Side-chain swaps in a nanobody designed against thioredoxin

The target is a Pseudomonadota thioredoxin, with this sequence: MSHLPHVFDATTETFETEVLQKSLQTPVLVDFWATWCGPCKTLGPMLEKLAGEYHGAFELAKVDVDKEQQIAAAFQIRSVPTVFLVKGGQIV

The starting nanobody is: QVQLQESGGGLVQPGGSLRLSCAASGSILRYPIAGWYRQAPGKQREQVATITILRSTKYADSVKGRFTISRDNAKNTVYLQMNSLKPEDTAVYYCNARGFGAREGEGESWGQGTQVTVSS

A model of the two together, with the target as the first chain:
């Protein structure tokens, strides 16, 4: 569980509610990452800082592609980091 | 804008099967919800089946156990496998893709339809 403001981990069980449905109210930036991904260690903290600095203008959902393989497959994630914006119930 | 094109319709005898395909011209992933709808002459368009980007499905009661919706996100294609077809299944079948929580007519794309006729 994340305690950073406006940052959360998304799981297969929560994705529709916490990303898709939430995006009807607030844009959700989705960060696909993995523990073995060097560039993710730079990008992740930068995105987390921005989410806090923007005071809820967007939420940051982090998806560990090794733990959430169903989400990664659905989005055809072939490399990390990969970032999507979800807004208005659509993937932009 | 995603454009959708249905195929696979035709004339089939009762008890037969058809597989409908819906090919998207762009990434179907933009729209987390895809579905099949049908409209018989003189009737309102009705939902047949829906499938989410994570492959959760819903079916109309009239088709449960006979129809199966699926999607292949890599091929930007949605399918409807129709088994044990009945004359009551005769309709134009439409593919739909829409955003999560979208109202009808908002943030959605429709195909032009493919005719399915179940008759002796």
């Amino acid at each position: 569980m994340s305690h950073l403001p406006h940052v959360f981990d998304a799981t297969t069980e929560t994705f529709e509610t916490e990303v898709l449905q939430k995006s009807l109210q607030t844009p959700v930036l989705v960060d696909f990452w993995a523990t073995w991904c060097g560039p993710c260690k730079t990008l992740g903290p930068m995105l987390e800082k921005l989410a806090g600095e923007y005071h809820g203008a967007f939420e940051l959902a982090k998806v560990d592609v090794d733990k959430e393989q169903q989400i990664a497959a659905a989005f055809q994630i072939r490399s990390v980091p990969t970032v999507f914006l979800v807004k208005g119930g659509q993937i932009v | 804008q995603v454009q959708l094109q249905e195929s696979g319709g035709g004339l089939v005898q009762p008890g037969g099967s058809l597989r409908l395909s819906c090919a998207a011209s762009g990434s179907i992933l933009r729209y987390p919800i895809a579905g099949w709808y049908r409209q018989a002459p003189g009737k309102q368009r009705e939902q047949v089946a829906t499938i989410t980007i994570l492959r959760s499905t819903k079916y109309a009661d009239s088709v449960k156990g006979r129809f199966t919706i699926s999607r292949d996100n890599a091929k930007n294609t949605v399918y409807l496998q129709m088994n044990s077809l009945k004359p009551e299944d005769t309709a134009v079948y439409y593919c739909n893709a829409r955003g999560f929580g979208a109202r009808e007519g908002e943030g959605e794309s429709w195909g032009q339809g493919t005719q399915v006729t179940v008759s002796s």

The site is largely helical, joining target F15, E16, L20, Q21 and L24 with Q70, I71, A74 and F75. Strand residue F84 and loop residues T12, Q76 and G88 to I91 complete it. Numbering is sequential along each chain, with no antibody scheme applied. All structures and binding effects here are model predictions, and experiments might show otherwise. Every swap is made in the nanobody and compared with the incumbent, the best design so far.

Binder L29, in CDR1, rests against target F75. Would the L29F variant be preferred over the incumbent, for now the starting design?

No, the two are predicted to bind about equally. F29 also rests on target F75, while binder I53 loses its contact there, so the larger ring may simply trade one hydrophobic contact for another. L29 stays.

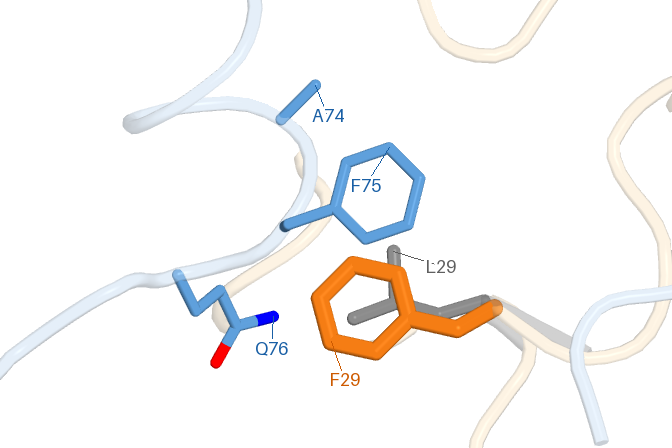
L29F beside target A74, F75 and Q76, with the old side chain in gray, the new one in orange and the target's residues in blue. Throughout, dashed lines are the polar contacts of just the one model drawn; the text goes by what most predictions agree on, which may be fewer bonds.

Binder G99, in CDR3, only grazes target G89 and Q90. Does G99Q bring about stronger binding?

No, predicted binding weakens sharply, and the variant has no reliable pose from which to read contacts. There may be little room for a side chain here, or the loop may need glycine's backbone freedom. G99 stays.

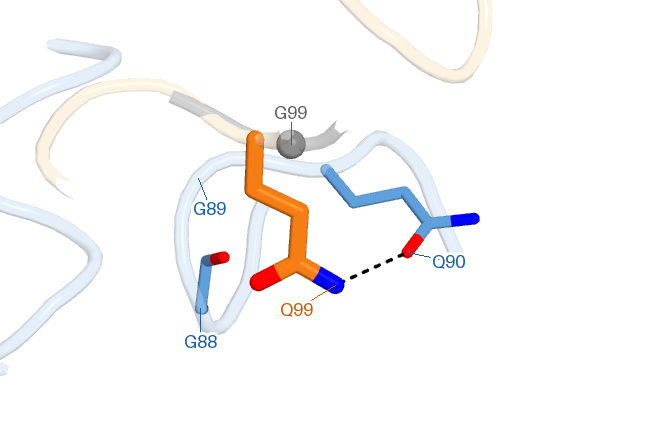
G99Q with target G88, G89 and Q90.

Binder T52, in CDR2, lies against target E16 and hydrogen-bonds to it. Would the T52R variant bind more weakly than the incumbent, or more strongly?

More strongly, the prediction says. R52 forms a salt bridge with E16, and pairing opposite charges probably offers more than threonine's neutral hydroxyl does. Elsewhere, binder R30 gains a hydrogen bond to target Q90, and binder L54 a backbone hydrogen bond to target Q70. The T52R variant becomes the incumbent.

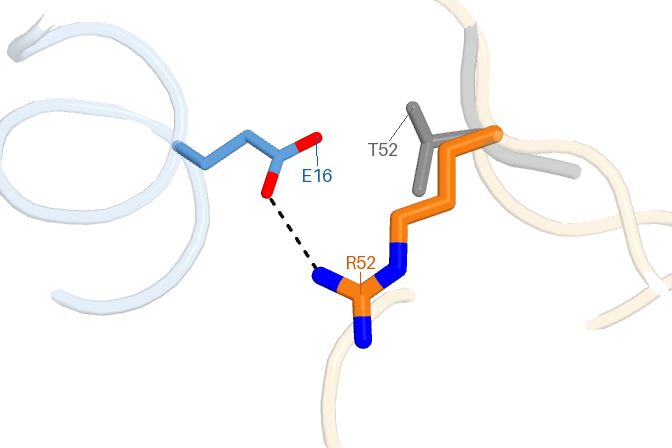
T52R with target E16.

Binder R55, also in CDR2, has no lasting contact with the target. How would you describe the impact of R55G on binding?

Positive, as modelled. G55 makes no lasting contact either, so the contacts do not explain the gain. Glycine might let the loop turn more comfortably, but that is conjecture. R55G joins T52R in the incumbent.

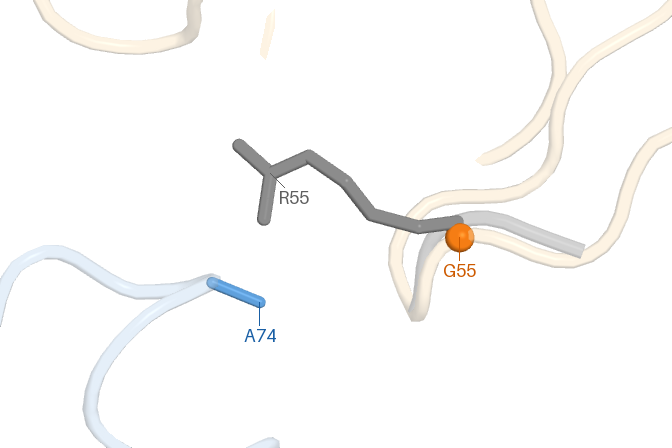
R55G with target A74.

Binder I53, in CDR2, sits against target F75. What verdict describes the binding consequence of I53Y?

Decline, by prediction. Y53 reaches target F15 and L20 as well as F75, and binder L29 and L54 pick up packing against target Q76 and Q70, respectively. However, L54 comes away from target F15 and I71, and binder framework residue N73 loses its backbone hydrogen bond to target Q76. The ring seems to win its contacts by displacing a well-seated neighbor. I53 stays.

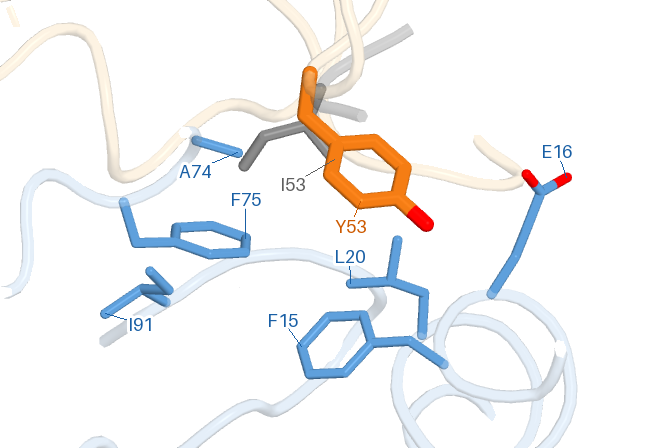
I53Y among target F15, E16, L20, A74, F75 and I91.

Binder R52 holds the salt bridge to target E16. Would the R52S variant be favored over the incumbent?

No, the incumbent is predicted to bind better. Serine still hydrogen-bonds to E16 but carries no charge, which probably accounts for the drop. A backbone hydrogen bond from binder A74 to target Q76 also disappears. R52 stays.

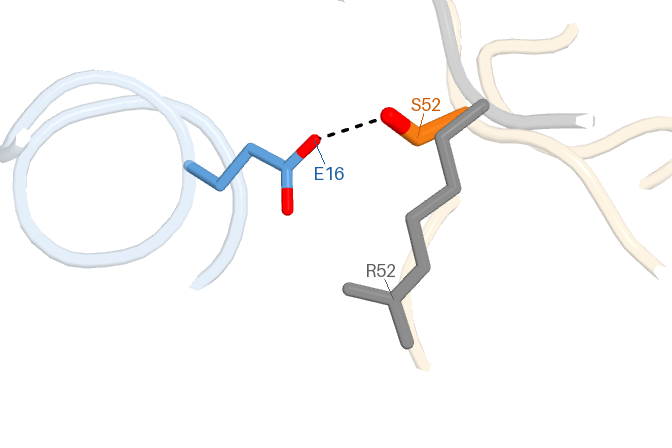
R52S with target E16.

Binder L54, in CDR2, nestles against target F15 and I71, and its backbone hydrogen-bonds to target Q70. Does L54V strengthen binding?

No, computed binding is much weaker. V54 still touches F15 and I71, and binder R52 adds packing against target E16, but the bond to Q70 is gone. Valine is shorter and branches next to the backbone, so it likely fills this hydrophobic spot poorly. L54 stays.

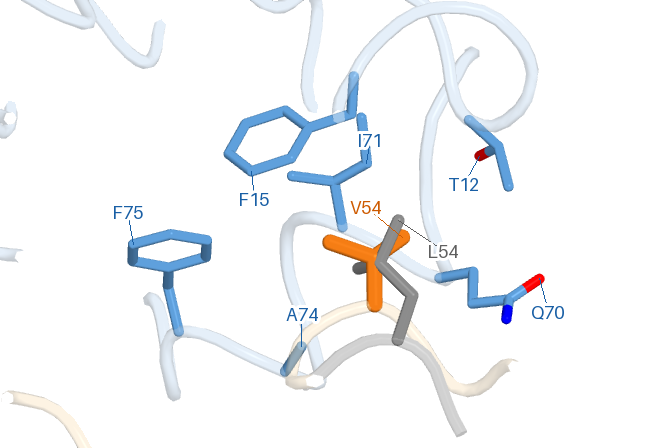
L54V among target T12, F15, Q70, I71, A74 and F75.

L54I keeps the size of the binder side chain that meets target F15 and I71 but moves its branch. Would this variant bind more weakly or more strongly?

More weakly, according to the model, though the loss is smaller than with valine. I54 keeps the F15 and I71 contacts, and binder R52 again packs against target E16. The backbone bond to target Q70 is lost, as is the one from binder A74 to target Q76. Since volume is unchanged, leucine's shape appears to matter, and it stays.

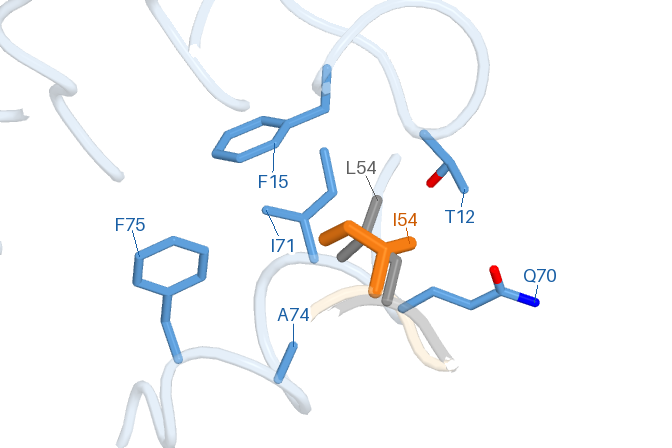
L54I among target T12, F15, Q70, I71, A74 and F75.

L54F puts an aromatic ring where the binder's leucine meets target F15 and I71. What is its impact on binding?

Strongly negative, in the prediction. F54 touches target A74 and F75 in addition to F15 and I71, yet it loses the backbone bond to target Q70, and binder A74 loses its bond to target Q76. The ring may be too bulky to let the loop settle, despite touching more of the target. L54 stays.

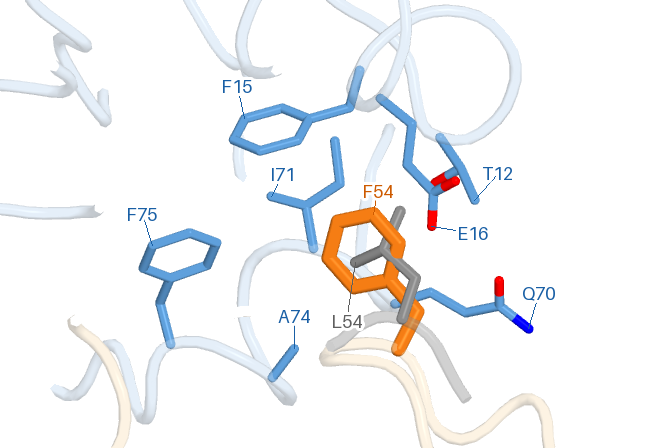
L54F among target T12, F15, E16, Q70, I71, A74 and F75.

Binder P32, in CDR1, fits against target L20, G89 and I91. What does P32T do to binding?

Decline, and a steep one as computed. T32 keeps L20 and hydrogen-bonds to the backbone of G89, but no longer packs against G89 or I91. Binder L29 gains contact with target Q76 and binder G107 a backbone bond to target Q90, while the bond from binder A74 to target Q76 goes. Proline's rigid, nonpolar ring probably both shapes the loop and suits this greasy patch, something the new polar bonds cannot replace. P32 stays.

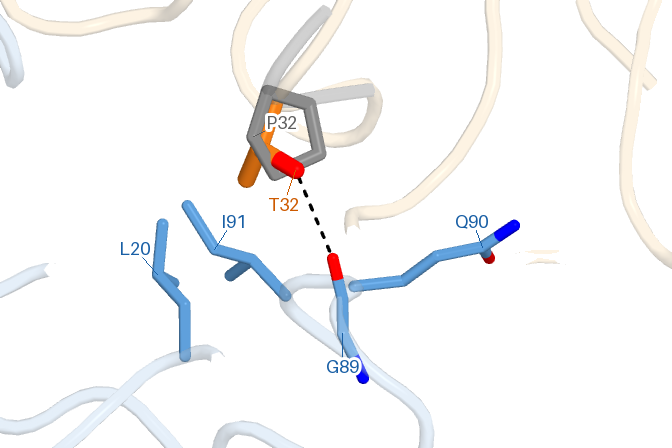
P32T with target L20, G89, Q90 and I91.

L54Y replaces the binder's leucine, which lies against target F15 and I71, with a ring bearing a hydroxyl. Would this variant be preferred over the incumbent?

No, the incumbent is predicted to bind far better, and the variant finds no dependable pose. Tyrosine presumably shares phenylalanine's problem of bulk and adds a polar group to a nonpolar spot. L54 stays.

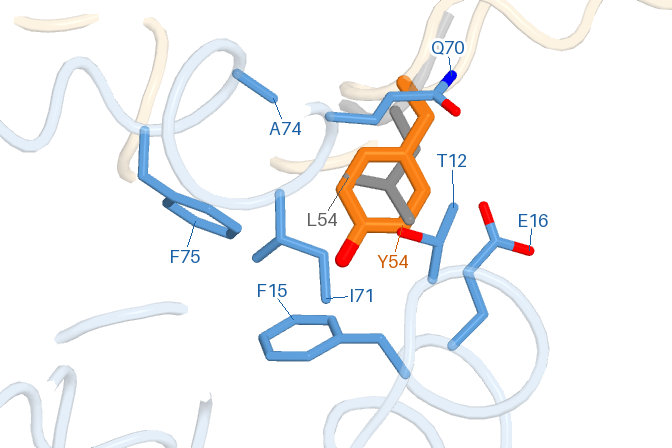
L54Y among target T12, F15, E16, Q70, I71, A74 and F75.

L54N offers target F15 and I71 an amide in place of the binder leucine's branched hydrocarbon tip. Does it bring about stronger binding?

No, modelled binding falls greatly, with no trustworthy pose. Asparagine resembles leucine in outline, so the result suggests that the position needs hydrophobic character as well as shape. L54 stays.

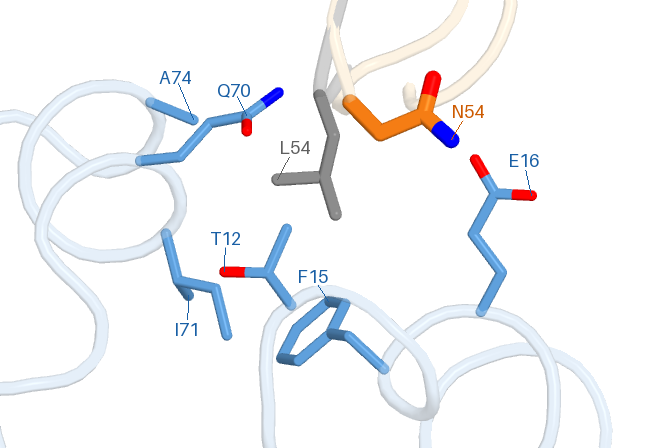
L54N, laid onto the earlier design's pose, among target T12, F15, E16, Q70, I71 and A74.

R52F puts an uncharged ring where the binder's arginine pairs with target E16. Would binding be weaker or stronger?

Weaker, the model predicts. F52 hardly reaches E16 and can offer its carboxylate neither a charge nor a conventional hydrogen bond. Size alone therefore seems not to explain arginine's advantage. R52 stays.

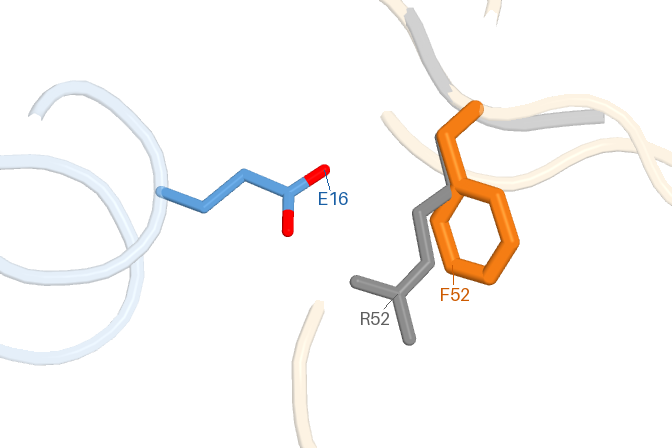
R52F with target E16.

L54H sets a small, polar aromatic ring where the binder's leucine contacts target F15 and I71. How would you describe its impact?

Very negative, as predicted, and the variant cannot be placed on the target with confidence. Histidine is both flat and polar, and the other swaps here suggest that neither property suits the spot. L54 stays.

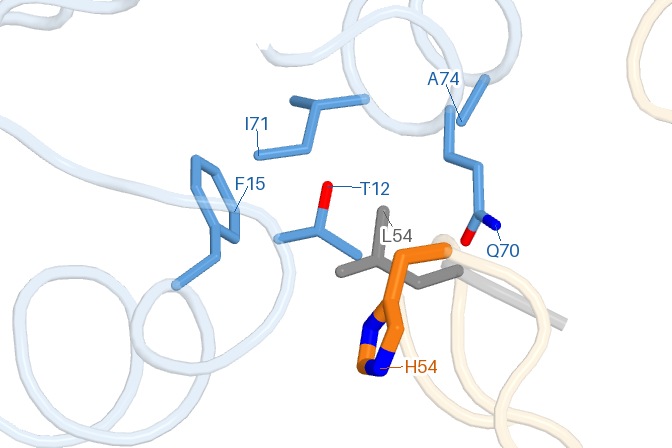
L54H among target T12, F15, Q70, I71 and A74.

Binder F100, in CDR3, lies across target E16, L20, Q21 and G89, and its backbone hydrogen-bonds to that of G89. Which word sums up the effect of F100W on binding?

Improvement, by prediction. W100 keeps all of those contacts and adds a hydrogen bond to target Q21. Binder L29 also gains packing against target F84, and binder R52 against target E16. Tryptophan probably suits this partly polar surface because it combines a broad face with a ring NH that can donate a hydrogen bond. F100W joins T52R and R55G in the incumbent.

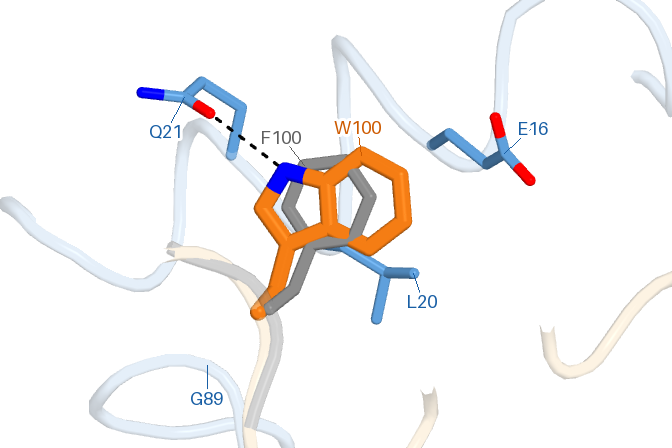
F100W with target E16, L20, Q21 and G89.

With W100 in place, binder R52 both packs against target E16 and forms a salt bridge with it. Would R52S be preferred in this setting?

No, the incumbent is expected to bind much better. S52 keeps only a hydrogen bond to E16, and packing is lost between binder L29 and target F84 and between binder R30 and target Q90. The tryptophan apparently cannot make up for the missing charge. R52 stays.

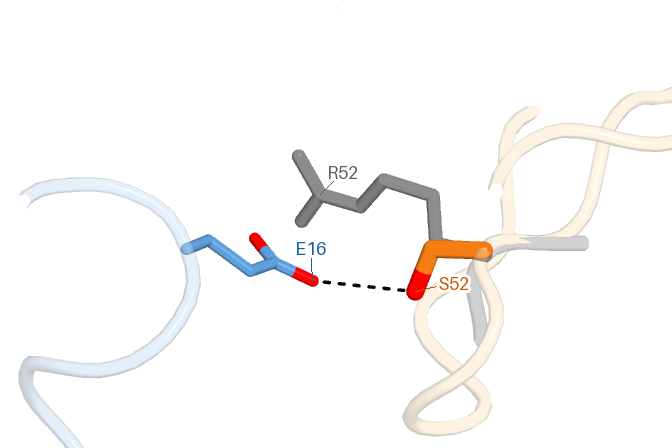
R52S with target E16.

R52T restores the binder's original threonine in place of the arginine paired with target E16. Does it strengthen binding?

No, predicted binding weakens, though less than with serine. T52 hydrogen-bonds to E16 and packs against it, which may explain the milder loss. The salt bridge is gone, however, along with the contact between binder L29 and target F84. R52 stays.

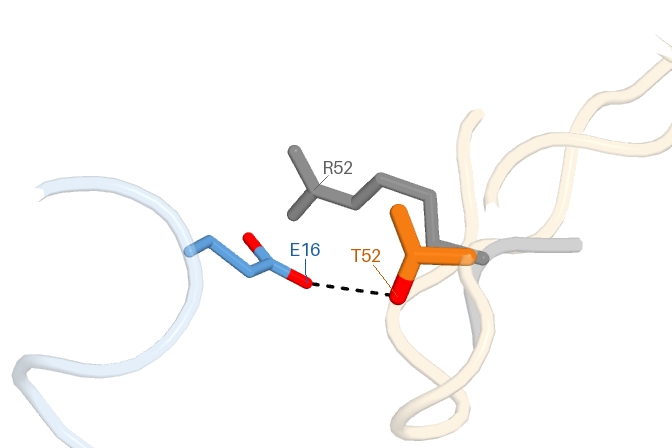
R52T with target E16.

Binder G99, now next to W100, just brushes target G89 and Q90. Would the G99H variant bind more weakly or more strongly?

More weakly, as computed. H99 packs against target Q90, but binder R30 loses both its packing there and its backbone hydrogen bond to target I91, and binder L29 leaves target F84. A side chain here seems to unsettle CDR1, consistent with the poor result for glutamine. G99 stays.

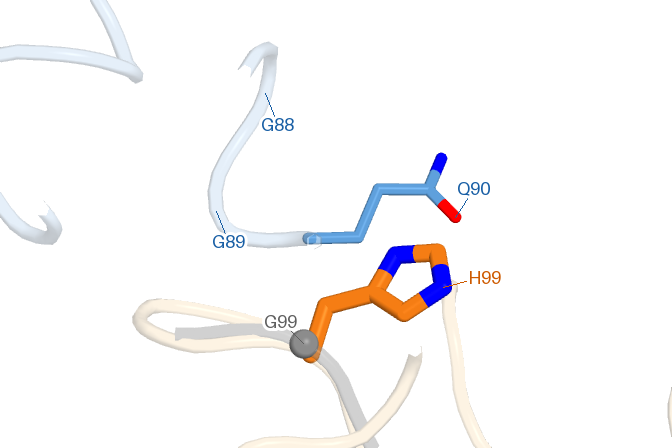
G99H with target G88, G89 and Q90.

The best design overall carries T52R/R55G/F100W. It has a confidently modelled interface and is predicted to bind far better than the start. Its sequence is: QVQLQESGGGLVQPGGSLRLSCAASGSILRYPIAGWYRQAPGKQREQVATIRILGSTKYADSVKGRFTISRDNAKNTVYLQMNSLKPEDTAVYYCNARGWGAREGEGESWGQGTQVTVSS

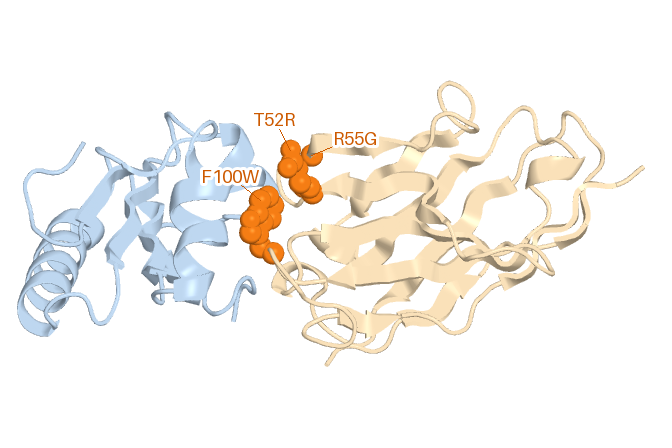
The whole final complex, with the target in pale blue, the binder in pale orange and the side chains that differ from the start as orange spheres.

What does this target want from a binder? The predictions favor well-fitted nonpolar side chains with polar partners placed beside them. They favor arginine at binder position 52 to pair with target E16, and tryptophan at 100 to cover target L20 and hydrogen-bond to Q21. Binder position 54 does best with leucine against target F15 and I71, 53 with isoleucine against target F75, and 32 with proline against target L20, G89 and I91. Leucine and phenylalanine serve about equally at 29. Glycine is favored at 99 and, for reasons the contacts leave open, over arginine at 55.

The final model also has backbone-to-backbone hydrogen bonds from binder R30 and W100 to target I91 and G89, respectively. Binder R30 and Y31 lie against target Q90, and binder N73 bonds to the backbone of target A74. These features look worth preserving, though R30, Y31 and N73 are never swapped.

The predictions argue against losing the charge at binder position 52, placing tyrosine at 53 or threonine at 32, adding a side chain at 99, and using beta-branched, aromatic or polar residues at 54. Above all, they warn against a swap that gains contacts of its own while unseating its neighbors.